Scientist: The target is the DUF2922 domain-containing protein from Vagococcus salmoninarum: MGTYSYKIIAMLTDGQEVSFNLESNEEIEEVTEFYRKQLAEGALSVVGSSECFVFPTDKIINLAIRNINSCRRRWGC

The starting nanobody, numbered sequentially along its chain, is: QVQLVESGGGSVQAGGSLRLSCAASGSISSIYIIGWFRQAPGKEREGVAALRPSDGRTYYADSVKGRFTVSLDNAKNTVYLQMNSLKPEDTALYYCAAERLIRVSPIPSDEIDYWGQGTQVTVSA

Colleague: All structures and binding effects here come from computation, not measurement.

Scientist: The first trial changes the binder's G to T at position 35 in CDR1, and in CDR3, R to N at 100, L to R at 101 and I to Y at 102. The start has no reliable pose, hence no known contacts. Do these edits hurt binding?

Colleague: Yes, they are predicted to. The variant has no reliable pose either, so contacts offer no explanation. The start remains the parent.

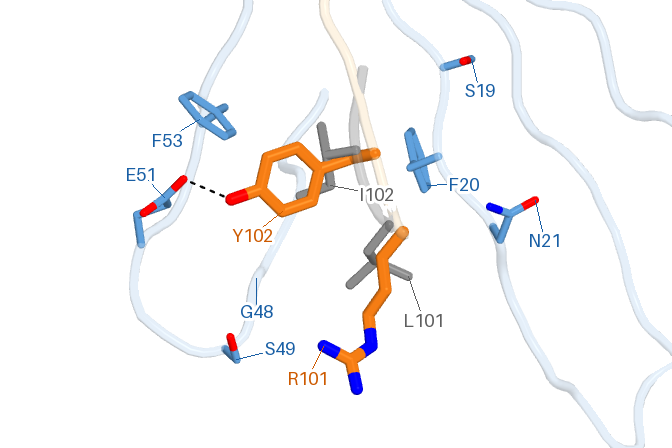
I to Y at 102 and L to R at 101 near target F20, N21 and F53, with old side chains gray, new ones orange and target residues blue. The close-ups each come from a single predicted structure, whose polar contacts are dashed; only those that persist from model to model count as bonds in the text.

Scientist: Suppose L to W at position 101 were present alone. Would this become a poorer binder?

Colleague: No, a better one in the predictions, and the new parent. A pose emerges in which W101 hydrogen-bonds to target N21, backbone to backbone, and lies against N21 and E23. The broad ring probably helps seat CDR3 along that strand.

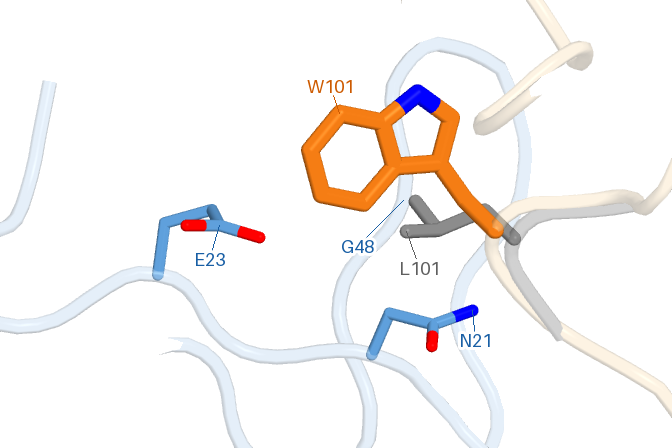
L to W at 101, with target N21, E23 and G48.

Scientist: Next come S to E at position 29, Y to R at 59 in CDR2, V to I at 104 and P to R at 106. S29 grazes target S49, Y59 hydrogen-bonds to R72, V104 rests on V18 and F53, and P106 brushes G15 and Q16. Does this variant hold on more tightly?

Colleague: Seemingly yes, by prediction, and all four edits carry forward. I104 adds target Q16 to its contacts, while R106 lies against Q16 and hydrogen-bonds to the D14 backbone. E29 and R59 make only light contact. Elsewhere, binder E99, E111 and I112 gain contacts with target R74 or W75. Fuller CDR3 packing may explain the gain, but no edit is isolated.

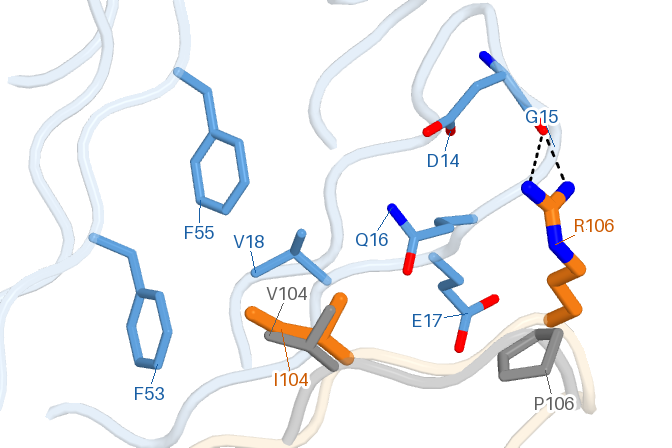
V to I at 104 and P to R at 106, with target D14, Q16, V18 and F53.

Scientist: Take I to F at position 33, G to N at 35, I to L at 102 and P to R at 108. I33 rests on target W75, G35 grazes it, I102 sits on F20, V46 and F53, and P108 brushes E17. Is binding preserved, improved or reduced?

Colleague: Greatly reduced, in the model, with no dependable pose. Bulkier residues may crowd target W75, though any of the four could be responsible.

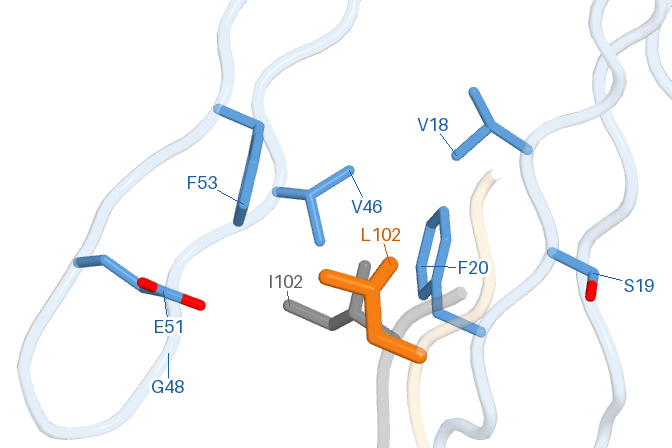
I to L at 102, with target F20, V46 and F53.

Scientist: Consider E to S at position 29, W to L at 101, I to V at 102 and I to F at 104. E29 skims target S49 and S50, W101 holds N21 and E23, and both isoleucines meet F53. Does this hurt binding?

Colleague: Yes, predicted binding falls sharply and the pose dissolves. Losing W101 is a likely contributor, since it helped on its own, but the hydrophobic contacts are altered too.

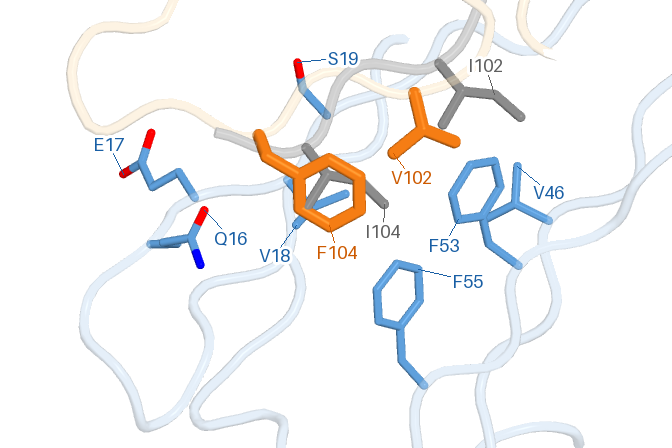
I to V at 102 and I to F at 104, with target V18, V46 and F53.

Scientist: Suppose A to L at position 98, where the alanine just grazes target W75. Would the binder be poorer?

Colleague: Yes, it is predicted to be. L98 still only grazes W75, so the extra bulk buys no contact. The contacts don't explain the loss itself.

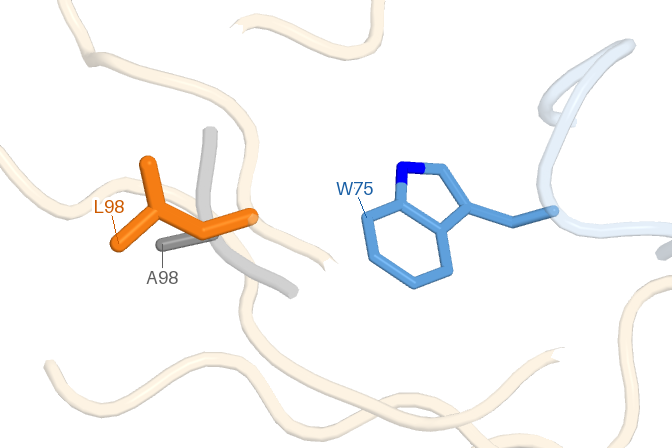
A to L at 98, with target W75.

Scientist: Now E to D at position 29, Y to F at 32, G to Y at 35 and S to Q at 105. E29 and G35 make glancing contacts, Y32 lies on target N21 and hydrogen-bonds to E23, and S105 pairs backbones with E17. Is the hold tighter?

Colleague: Seemingly not; the modelled grip loosens greatly, leaving no trustworthy pose. F32 lacks the hydroxyl that could bond to target E23, and Y35 may crowd W75, but these effects can't be separated.

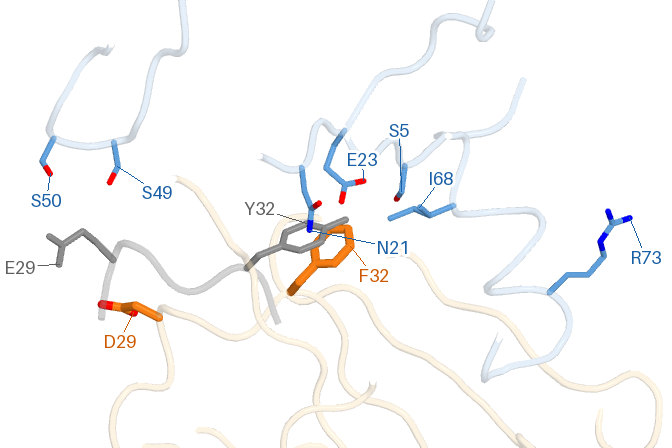
Y to F at 32 and E to D at 29, with target N21, E23, S49 and S50.

Scientist: What about S to N at position 105 and E to Y at 111? S105 pairs with target E17, while E111 rests against R73 and hydrogen-bonds to the R74 backbone. Is binding preserved, improved or reduced?

Colleague: Much reduced, by prediction, and no pose holds. An acid plausibly suits those target arginines better than tyrosine does, though N105 may also matter.

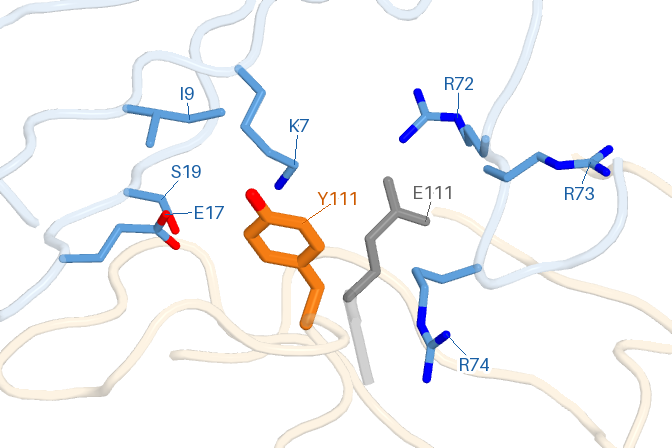
E to Y at 111, with target R72, R73 and R74.

Scientist: Binder E99 forms a salt bridge with target K7, and both hydrogen-bonds to and rests on W75. Does E to S at position 99 hurt binding?

Colleague: Yes, severely, in the predictions. This edit alone leaves no reliable pose. Serine is short and uncharged, so it presumably can't link target K7 and W75 as glutamate does.

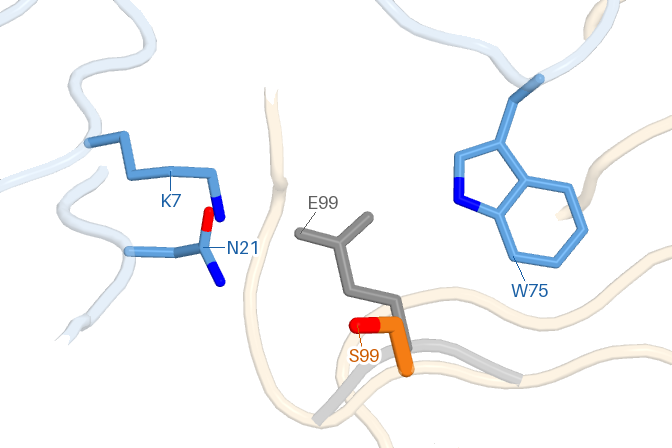
E to S at 99, with the variant laid onto the parent's pose beside target K7, N21 and W75.

Scientist: Suppose I to V at position 33, R to K at 59, R to I at 106 and D to T at 110. I33 meets target W75, R59 skims C71 and C77, R106 bonds to D14, and D110 forms a salt bridge with R74. A poorer binder?

Colleague: Yes, a far poorer one is predicted, without a settled pose. I106 can't donate a side-chain hydrogen bond and T110 can't form a salt bridge, so lost polar contacts may contribute.

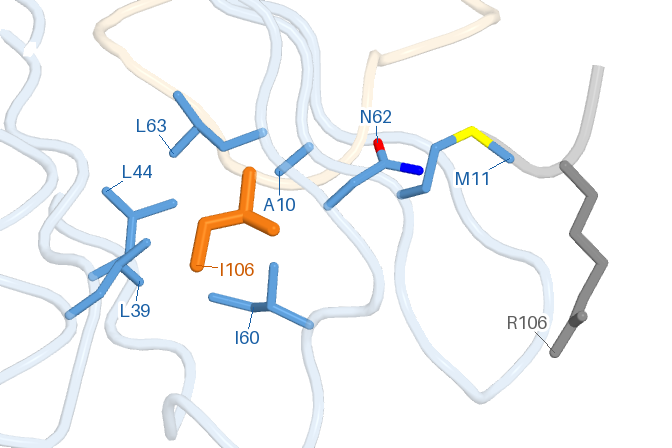
R to I at 106, with the variant laid onto the parent's pose and target A10, M11, I60 and N62 drawn.

Scientist: Try R to A at position 100 and I to V at 107. The R100 backbone hydrogen-bonds to target N21, and I107 has no lasting contact. Does this variant hold on more tightly?

Colleague: Seemingly yes, in the model, and it becomes the parent. A100 keeps the backbone bond and V107 still makes no lasting contact, so these contacts don't explain the gain. Removing a positive charge might help near an arginine-rich target segment, but neither edit is tested alone.

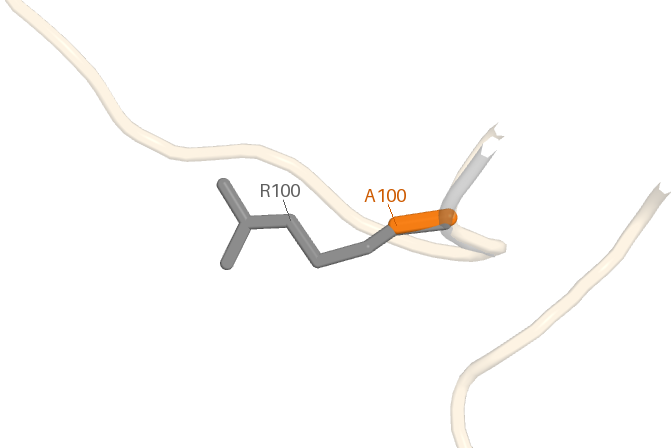
R to A at 100, with no target residue close enough to draw.

Scientist: Next are E to G at position 29, R to Y at 103, I to L at 104 and E to N at 111. E29 skims target S49 and S50, R103 pairs backbones with S19, I104 covers Q16, V18 and F53, and E111 holds R74. Is binding preserved, improved or reduced?

Colleague: Predicted binding is heavily reduced, and the pose becomes uncertain. Beta-branched isoleucine favors strands more than leucine does, and N111 gives up a charge beside target R74. Either could contribute.

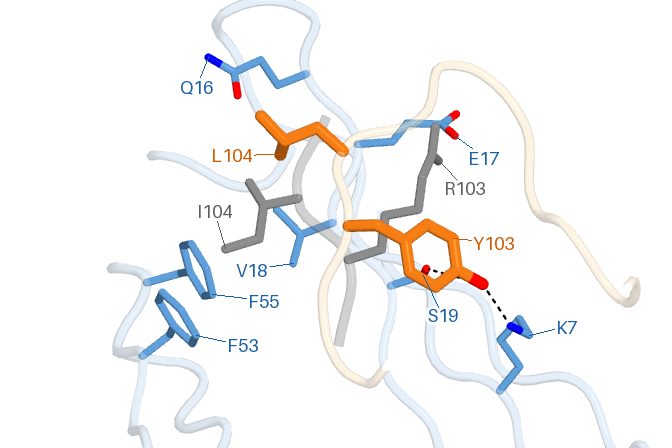
I to L at 104 and R to Y at 103, with target V18, S19 and F53.

Scientist: Take Y to W at position 32, A to V at 100, I to V at 102 and S to Y at 105. Y32 bonds to target E23, A100 to N21 and S105 to E17, while I102 sits on F20, V46 and F53. Do these hurt binding?

Colleague: Yes, greatly, by computation, with no convincing pose. W32 loses the hydroxyl and V102 may underfill the hydrophobic patch, though the cause stays unresolved.

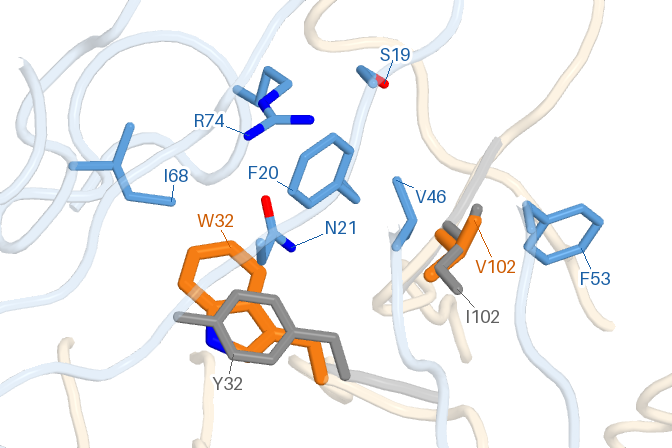
Y to W at 32 and I to V at 102, with target F20, N21, V46 and F53.

Scientist: Suppose R to K at position 59 and S to Q at 109. R59 now hydrogen-bonds to the target's N69 backbone, close to the like-charged R72, and the S109 backbone bonds to E17. Would the binder be poorer?

Colleague: Yes, much poorer in the predictions, although a pose survives. K59 only brushes target N69, and Q109 bonds to S19 instead of E17. The new bond apparently doesn't make up for the old ones.

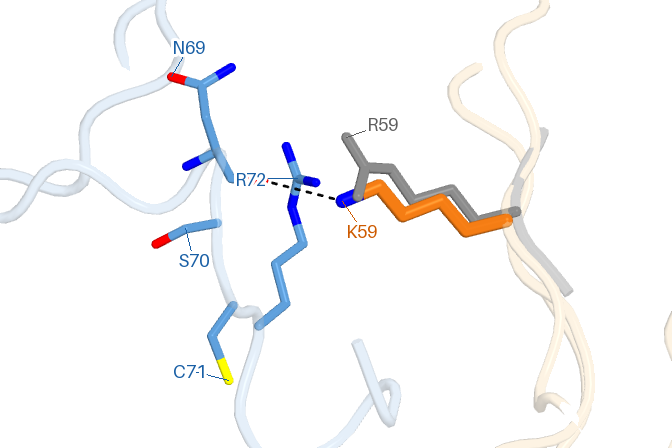
R to K at 59, with target N69, C71 and R72.

Scientist: Consider I to T at position 28, I to L at 33, I to Q at 102 and V to I at 107. I28 and V107 lack lasting contacts, I33 rests on target R72 and W75, and I102 on F20, V46 and F53. Is the hold tighter?

Colleague: Seemingly not; the predicted grip is far looser, with no reliable pose. Polar glutamine on a hydrophobic patch is a plausible cause, though it comes with three other edits.

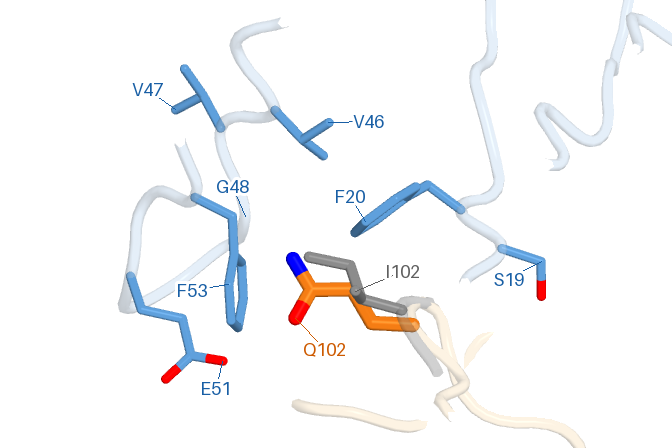
I to Q at 102, with target F20, V46 and F53.

Scientist: P53 in the binder's CDR2 makes no lasting contact. Is binding preserved, improved or reduced following P to T at position 53?

Colleague: Preserved, the model says, and the parent stays. T53 also stays clear of the target, which probably explains the tolerance. Binder R59 gains contact with target C77, while W101 loses its packing against E23.

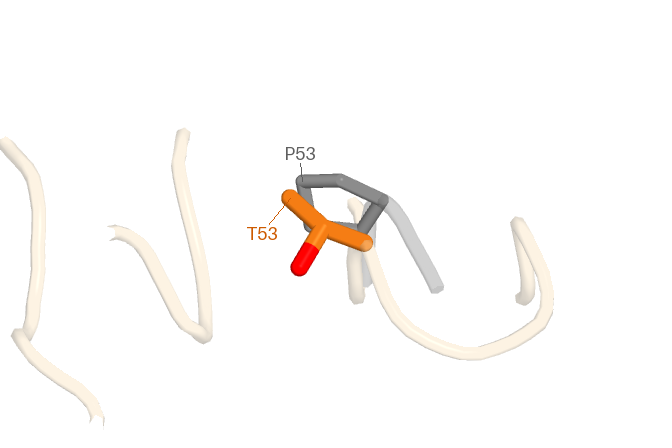
P to T at 53, with no target residue close enough to draw.

Scientist: Now E to D at position 29, S to P at 54, I to L at 102 and I to L at 112. E29 skims target S49 and S50, S54 brushes M1, I102 meets F20, V46 and F53, and I112 lies on R74 and W75. Does this hurt binding?

Colleague: Yes, a large loss is predicted. D29 and L112 keep their partners, but P54 leaves target M1 and L102 misses V46. Binder W101 loses a bond to N21 and its contact with E23. E99 leaves its packing on W75, though it and E111 gain bonds to R74. Leucine's different branching at 102 may unsettle the strand, but it isn't isolated.

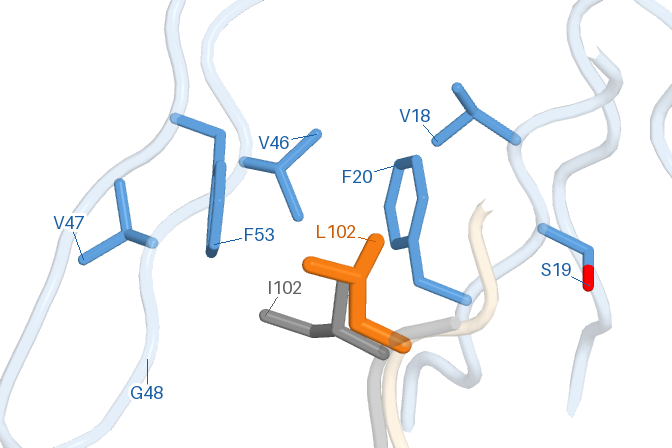
I to L at 102, with target F20, V46 and F53.

Scientist: Which design is best overall?

Colleague: The parent carrying E29, R59, A100, W101, I104, R106 and V107. It has a confident modelled interface and far better predicted binding than the start: QVQLVESGGGSVQAGGSLRLSCAASGSIESIYIIGWFRQAPGKEREGVAALRPSDGRTRYADSVKGRFTVSLDNAKNTVYLQMNSLKPEDTALYYCAAEAWIRISRVPSDEIDYWGQGTQVTVSA

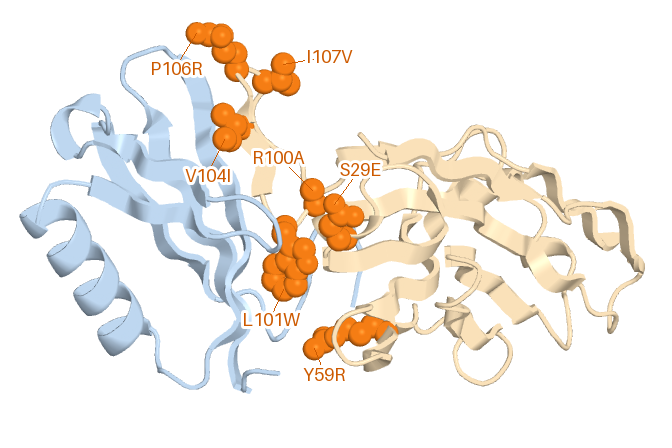
The final complex, with the target pale blue, the binder pale orange and side chains that differ from the start as orange spheres.

Scientist: So what does this target want from a binder?

Colleague: The predictions favor a CDR3 that pairs like a strand with target E17, S19 and N21, through binder positions 105, 103 and 101. They favor tryptophan at 101, and hydrophobic isoleucines at 102 and 104 over target V18, F20, V46 and F53. Around the target's basic residues they favor acids, with E99 at K7 and D110 and E111 at R74, while I33, F37 and I112 pack against W75. Binder Y32 and R52 engage target E23, and R59 and R106 reach the target's backbone.

The firmest evidence, from single edits, is for W101, for keeping E99 and for avoiding leucine at 98. Changes at 102, lost acids and extra bulk at 35 also look unfavorable, though those come only from combined edits.